User: The target is a bacterial PIN domain-containing protein.

Target sequence: MKYLLDTHILLRWLNNNKVLPISIIEIIANPNNIIFVSSVNTSEITIKKSLGKLEVPDDLEEAIEANKFQKLPITIEHSTYITNLLSYHRDPFDRLLIAQAIVEKLTLLTLDTQMLKYSTHIEKLNWFFLNLTLFFA

Starting antibody Fv: VH: QVQLVQSGAEVKKPGSSVKVSCKASGYTFTNYAISWVRQAPGQGLEWMGRIIPHYDYTNYAQKFQGRVTITADKSTSTAYMELSSLRSEDTAVYYCARSFGAGGVSNYLDYWGQGTTVTVSS VL: QSVLTQPPSASGTPGQRVTISCSGSSSNIGGFKVNWYQQLPGTAPKLLIYDNNKRPRGVPDRFSGSKSGTSASLAISGLQSEDEADYYCAAWDKSLNAAVFGGGIKLTVL

Modelled complex:
Amino acid sequence: MKYLLDTHILLRWLNNNKVLPISIIEIIANPNNIIFVSSVNTSEITIKKSLGKLEVPDDLEEAIEANKFQKLPITIEHSTYITNLLSYHRDPFDRLLIAQAIVEKLTLLTLDTQMLKYSTHIEKLNWFFLNLTLFFA
Amino acid sequence: QVQLVQSGAEVKKPGSSVKVSCKASGYTFTNYAISWVRQAPGQGLEWMGRIIPHYDYTNYAQKFQGRVTITADKSTSTAYMELSSLRSEDTAVYYCARSFGAGGVSNYLDYWGQGTTVTVSS
Amino acid sequence: QSVLTQPPSASGTPGQRVTISCSGSSSNIGGFKVNWYQQLPGTAPKLLIYDNNKRPRGVPDRFSGSKSGTSASLAISGLQSEDEADYYCAAWDKSLNAAVFGGGIKLTVL
């Protein structure tokens, strides 16, 4: 399976002091899965750290490389796809991640209930490409 | 400067257990996984399992399920492999090796310990 | 029995090119990247080739790897006496949920 991490999941995976549900740990740890990390994730982390809104581990790039996450850049197609999303989220980073997951046919891995609303609402032509993994642990 | 240093050779009787240590240095221990690989005399390499120390998450090869326990102590940057109910066919050199902390199609072992000889004899 | 199949031995003379094969299945080499390890007598294995065809720093460019379908090859050009060693292919196997190795091939330099 091909998964895209939301920023919250990525930070918990990299942060020794946070707990993830075992089912998320099993997905990320399983070599049978391909785990993507987006430049949207790193942009969100960097911007929120500079605003004092987020504590991040030192050497973020080394930690990503140590996990061999596949790197996903932002494309024009990703950014323009946002116009097809319903307005459940105000956070532009989350909207970009959802758009990337739809366009790239990745399963977005998230615990955020606002992101789950996109999985329950019709983006008519492209909904079936959004595969959110819902954790009810 | 990545270095994995293992504990010394062991001689064990059948039915007992052995615990081999692997001390890591030169990198951020919690960013990577540690795998254990053994090699019986004159034989090839056999993957036993791995630990992701950050989450204390282990997975084991089916052959060793129930007999192997892999642990880590993050405060000392040390991984351990314990193999119980030893038999003569468990006589081997046991290696620890650094692997990556997450899944994906890339799964190589980039740095290896020197090996620990375990001899099981009555 | 190893999951990945390698011939038990190979030989060559200094200066020659030798190709070492590794055969697997769709559950391993077919879906995952192949790595190669060199083991000199009495020493730990050393990573030689990773991710099918990449060399770690310090590995000479006369070592090269390739993958096609469910098979992989390690090629050694300009063979030297210090290349005499055991060589192991490795990959992840999704059915076994484990890393798997070839049985190893002893390369002799004549």

Reply: All structures and binding outcomes here are computed predictions, not experimental measurements.

User: Numbering the antibody's heavy chain (HC) and light chain (LC) each sequentially, what does I to W at HC position 52 do?

Reply: The modelled interface deteriorates sharply. HC I52, in CDR-H2, rests against target A29, and the much larger tryptophan probably cannot fit there. The mutant has no reliable pose, so the starting design remains the template, the best design so far.

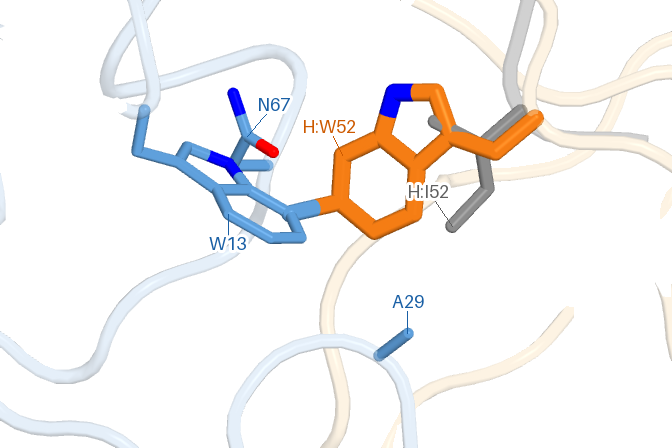
I to W at HC position 52 near target W13, A29 and N67, with the old side chain gray, the new one orange and target residues blue. Each close-up shows one of several predicted models, with close polar atoms joined by dashes; the text follows the consensus of the predictions, so the two can differ.

User: What about G to L at HC position 103?

Reply: It causes a large deterioration. HC G103, in CDR-H3, forms a backbone-to-backbone hydrogen bond with target I28. Leucine's placement is uncertain, but a side chain may obstruct such a close approach.

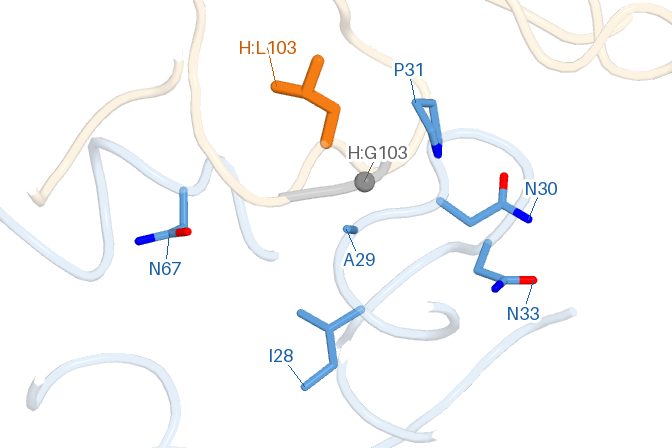
G to L at HC position 103, with target I28, A29 and P31.

User: And N to D at HC position 31?

Reply: The modelled interface deteriorates severely. HC N31, in CDR-H1, only grazes target A63, A66 and N67, and the mutant cannot be placed reliably, so contacts don't explain this. The new negative charge might be repelled by nearby target E62.

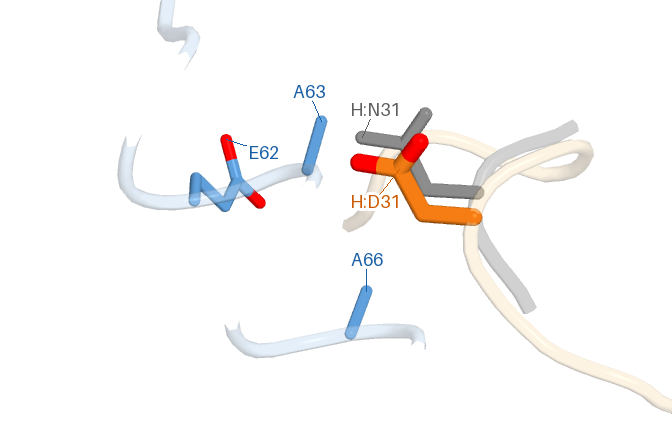
N to D at HC position 31, overlaid on the template's pose beside target E62, A63 and A66.

User: How does Y to D at HC position 55 fare?

Reply: A steep deterioration follows. HC Y55, in CDR-H2, hydrogen-bonds to the backbone of target R12 and W13 and lies against W13, L20 and I25. No dependable pose emerges with aspartate, whose short, charged side chain probably suits this hydrophobic patch poorly.

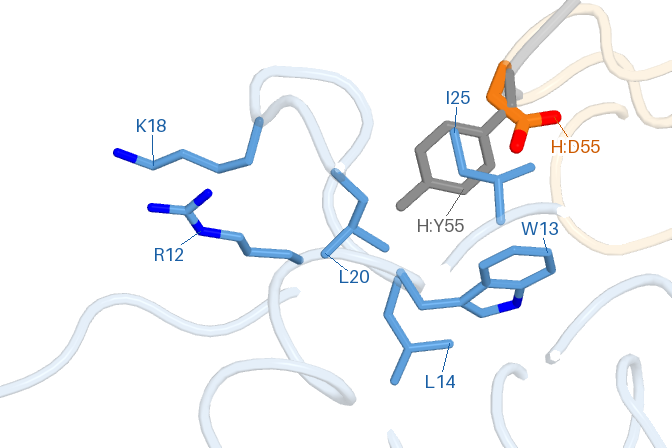
Y to D at HC position 55, overlaid on the template's pose beside target R12, W13, L20 and I25.

User: What happens with F to N at LC position 32?

Reply: The modelled interface deteriorates. LC F32, in CDR-L1, leans on target N32. The mutant's contacts are uncertain, though asparagine presumably cannot replace the ring's broad surface.

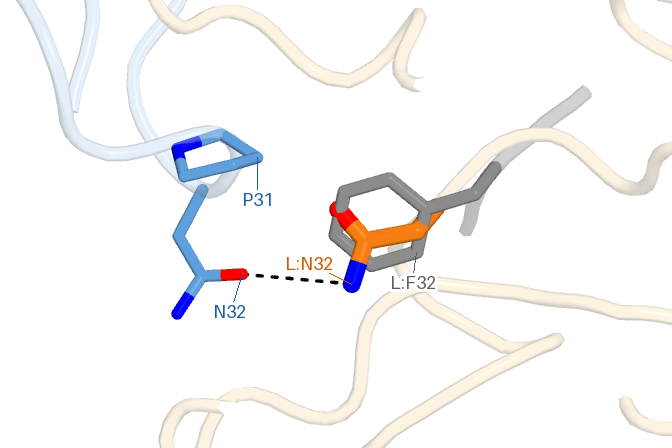
F to N at LC position 32, with target P31 and N32.

User: Suppose G to L at HC position 104 comes with Y to W at HC position 108?

Reply: Together they make the modelled interface deteriorate greatly. In the template's CDR-H3, HC G104 bonds backbone to backbone with target P31 and N33, while HC Y108 touches and hydrogen-bonds to target K68. Added bulk may disrupt either site, but there is no trustworthy pose, and neither mutation can be blamed individually.

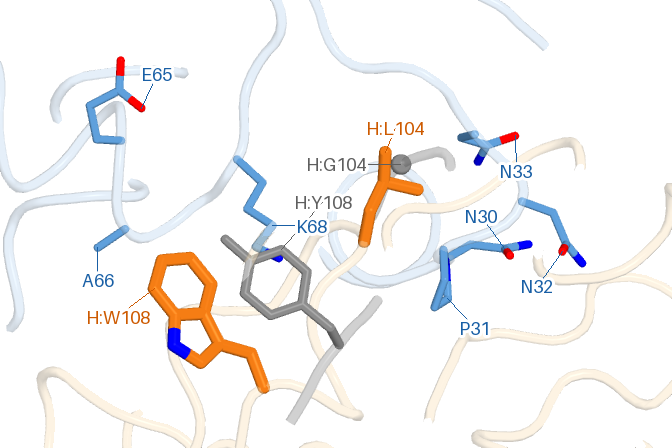
G to L at HC position 104 and Y to W at HC position 108, with target P31, N33 and K68.

User: What does F to T at LC position 32 give?

Reply: A large deterioration, with no settled pose. Like asparagine, threonine is small and polar, which suggests that the aromatic surface against target N32 matters.

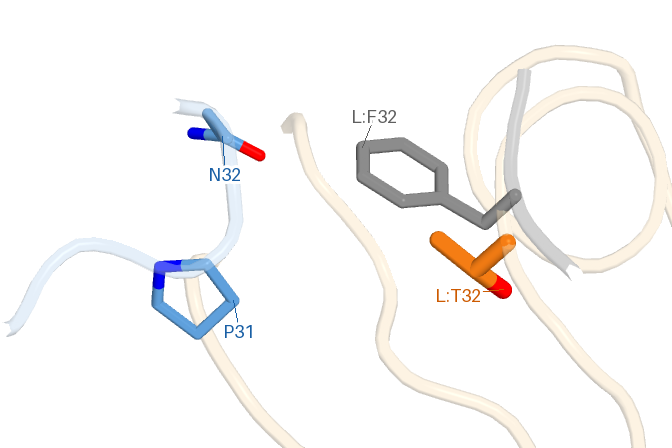
F to T at LC position 32, with target P31 and N32.

User: And Y to I at HC position 57?

Reply: Here the modelled interface deteriorates. HC Y57, in CDR-H2, spreads across target I25, E26 and A29 on a helix. Isoleucine's contacts are unresolved; although hydrophobic, it probably covers less of that helix.

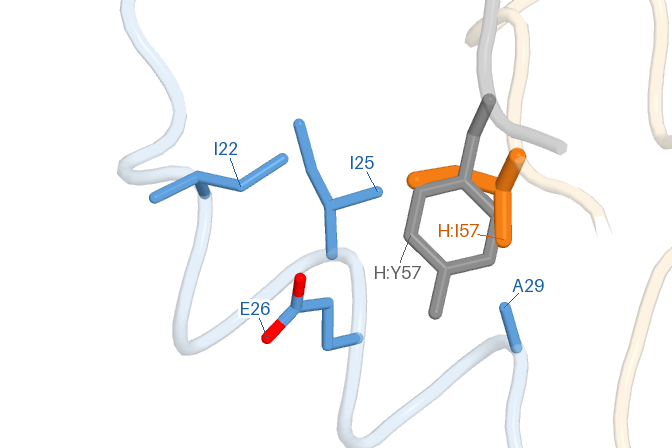
Y to I at HC position 57, with target I22, I25, E26 and A29.

User: How about Y to V at HC position 32 plus G to V at HC position 104?

Reply: The modelled interface deteriorates heavily. HC Y32, in CDR-H1, sits against target A66, and valine may fall short of it. At HC position 104, branching may disturb the backbone bonds to target P31 and N33. The pose is uncertain, and either mutation could be responsible.

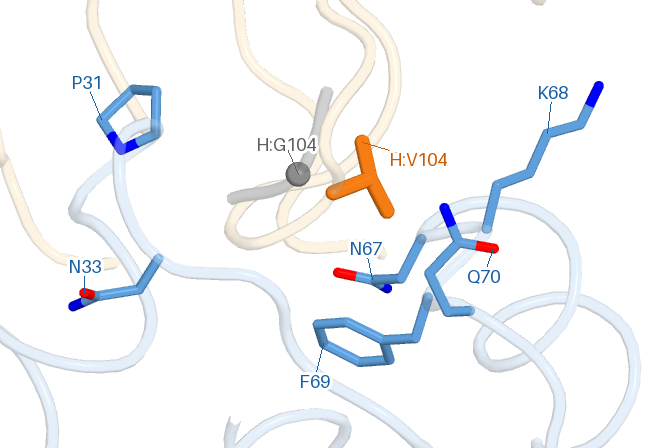
G to V at HC position 104, with target P31, N33 and N67.

User: What of R to K at HC position 50 with Y to E at HC position 57?

Reply: This pair brings a severe deterioration and no credible pose. HC R50, in CDR-H2, hydrogen-bonds to the backbone of target A29 and touches P31. Lysine may miss that bond, while glutamate replaces a ring with negative charge near target E26. Their effects cannot be separated.

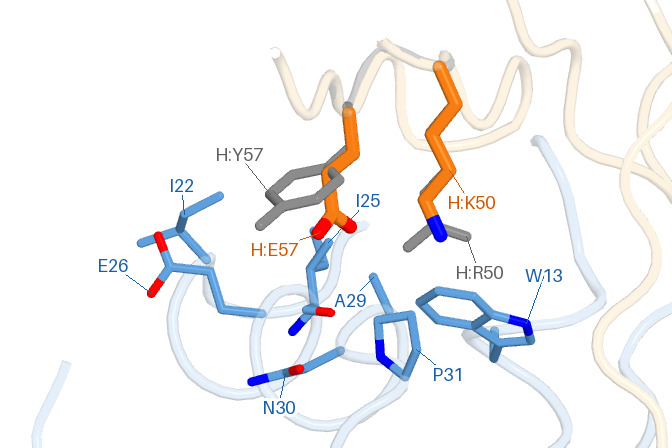
R to K at HC position 50 and Y to E at HC position 57, overlaid on the template's pose beside target E26, A29 and P31.

User: And R to L at HC position 50?

Reply: The modelled interface deteriorates drastically. The mutant's placement is unclear, but leucine's side chain cannot hydrogen-bond to target A29. Arginine's reach and polar tip both seem useful.

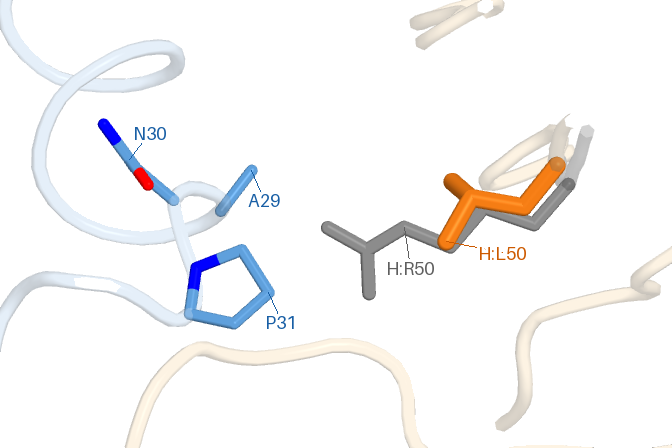
R to L at HC position 50, with target A29, N30 and P31.

User: What does V to I at HC position 105 do?

Reply: The modelled interface is essentially unchanged, and the template keeps valine. Either residue at this CDR-H3 position meets target I34, so the extra carbon apparently adds little.

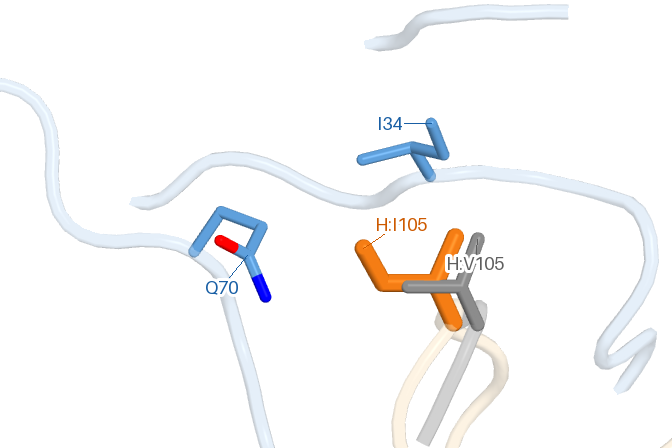
V to I at HC position 105, with target I34 and Q70.

User: How does G to A at HC position 103 fare alongside F to N at LC position 32?

Reply: The deterioration is large, and no reliable pose results. The LC mutation alone costs less, suggesting that even a methyl group at HC position 103 hinders the backbone's approach to target I28.

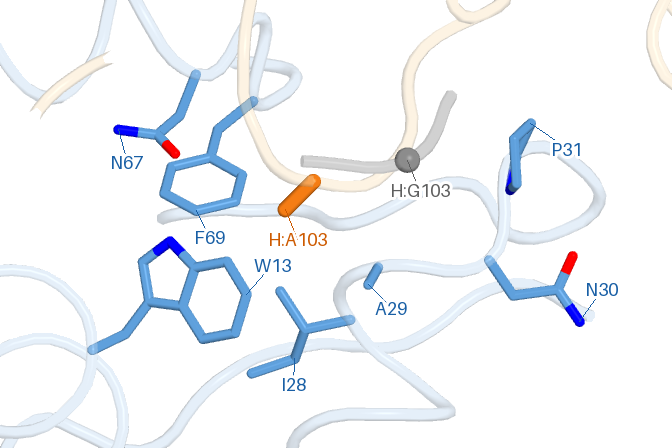
G to A at HC position 103, with target I28, A29 and N67.

User: What about Y to H at HC position 55?

Reply: The modelled interface improves greatly, and this mutant becomes the template. Histidine keeps the hydrogen bond to target W13's backbone and the packing against W13 and I25, but gives up R12 and L20. Neighbouring HC H54 trades a bond to the backbone of target W13 for one to L14. A smaller ring may seat the loop better while preserving packing that aspartate cannot supply.

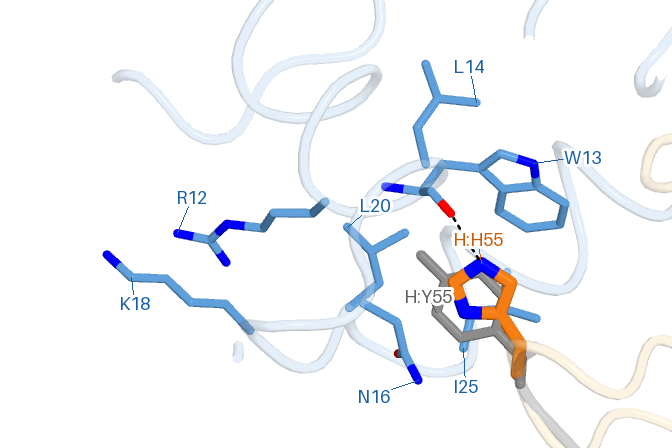
Y to H at HC position 55, with target R12, W13, L14, L20 and I25.

User: And N to T at HC position 31?

Reply: The modelled interface holds about level, so the mutation is not kept. In this template HC N31 rests on target A63, whereas threonine only brushes target A66 and N67. That contact appears dispensable here.

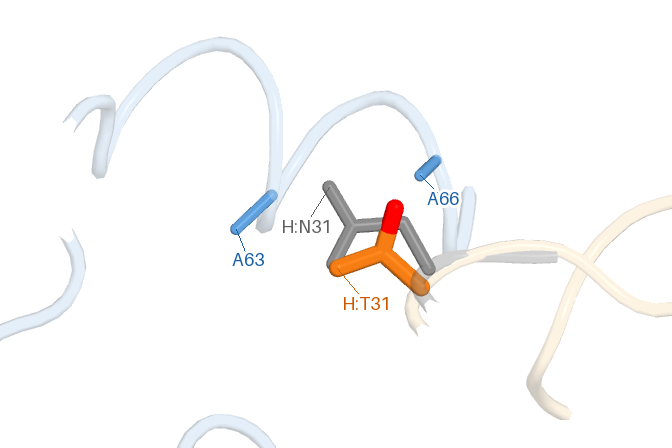
N to T at HC position 31, with target A63 and A66.

User: What comes of H to N at HC position 54?

Reply: The modelled interface improves, and the mutation joins HC H55 in the template. In CDR-H2, HC H54 hydrogen-bonds to target L14's backbone and, through its own backbone, to N16. Asparagine instead bonds to the backbone of target W13 and N16, still lying against N16. Its compact amide may match this stretch better. Elsewhere, HC G104 loses its bond to target N33, and HC V105 its contact with target I34.

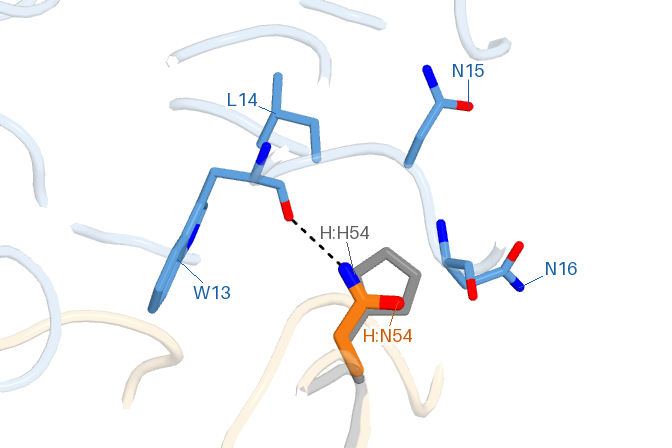
H to N at HC position 54, with target W13, L14, N15 and N16.

User: How about N to T at HC position 31 with S to T at HC position 99?

Reply: With both, the modelled interface improves, and they enter the template. HC T31 touches target A63, as asparagine does. In CDR-H3, HC S99 has no consistent target contact, and T99 merely skims target A66. HC Y32 gains packing and a hydrogen bond with target E62, and HC F100 reaches target E65, while HC A102 loses a backbone bond to target N67 and contact with F69. The loops may be settling differently. HC T31 alone is neutral on an earlier template, but T99 never appears alone, so the credit stays with the pair.

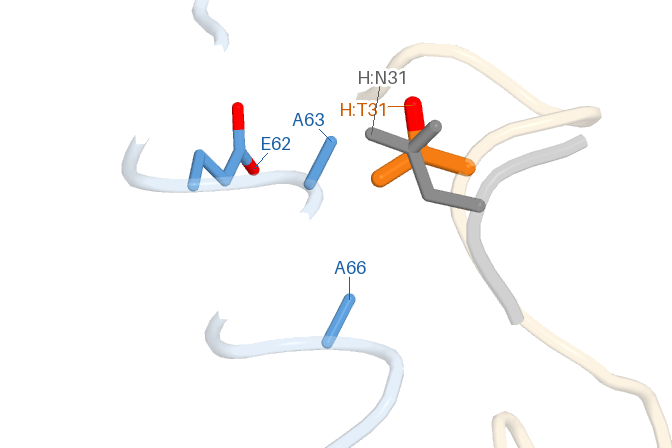
N to T at HC position 31, with target E62, A63 and A66.

User: Which design is best overall?

Reply: The one carrying HC T31, N54, H55 and T99. Its modelled interface improves greatly over the start and is predicted with confidence.

Its sequence: VH: QVQLVQSGAEVKKPGSSVKVSCKASGYTFTTYAISWVRQAPGQGLEWMGRIIPNHDYTNYAQKFQGRVTITADKSTSTAYMELSSLRSEDTAVYYCARTFGAGGVSNYLDYWGQGTTVTVSS VL: QSVLTQPPSASGTPGQRVTISCSGSSSNIGGFKVNWYQQLPGTAPKLLIYDNNKRPRGVPDRFSGSKSGTSASLAISGLQSEDEADYYCAAWDKSLNAAVFGGGIKLTVL

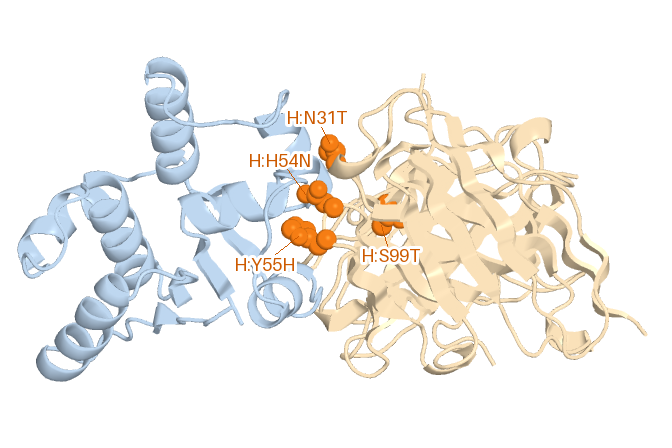
The whole final complex, with the target pale blue, the binder pale orange and side chains that differ from the start as orange spheres.

User: What does this target want from a binder?

Reply: The predictions favor compact hydrogen-bonding residues against the backbone around target W13: asparagine at HC position 54 and histidine at 55, whose ring also provides packing. Around target A29, they favor HC R50 for its hydrogen bond, the moderately sized I52 and the aromatic Y57.

In CDR-H3, HC G101, G103 and G104 bond directly to the target's backbone, with the clearest case for glycine at 103, while 105 accepts valine or isoleucine. Aromatic HC Y32, F100 and Y108 cover target E62, E65, A66 and K68, and threonines at HC positions 31 and 99 are favored together. LC W92 and K94 meet target N32. Phenylalanine is preferred at LC position 32, although it is not among the final design's direct contacts.

The predictions disfavor aspartate at HC positions 31 and 55, added bulk at HC 52, 103 and possibly 104, aliphatic replacements at HC 50 and 57, and small polar residues at LC 32.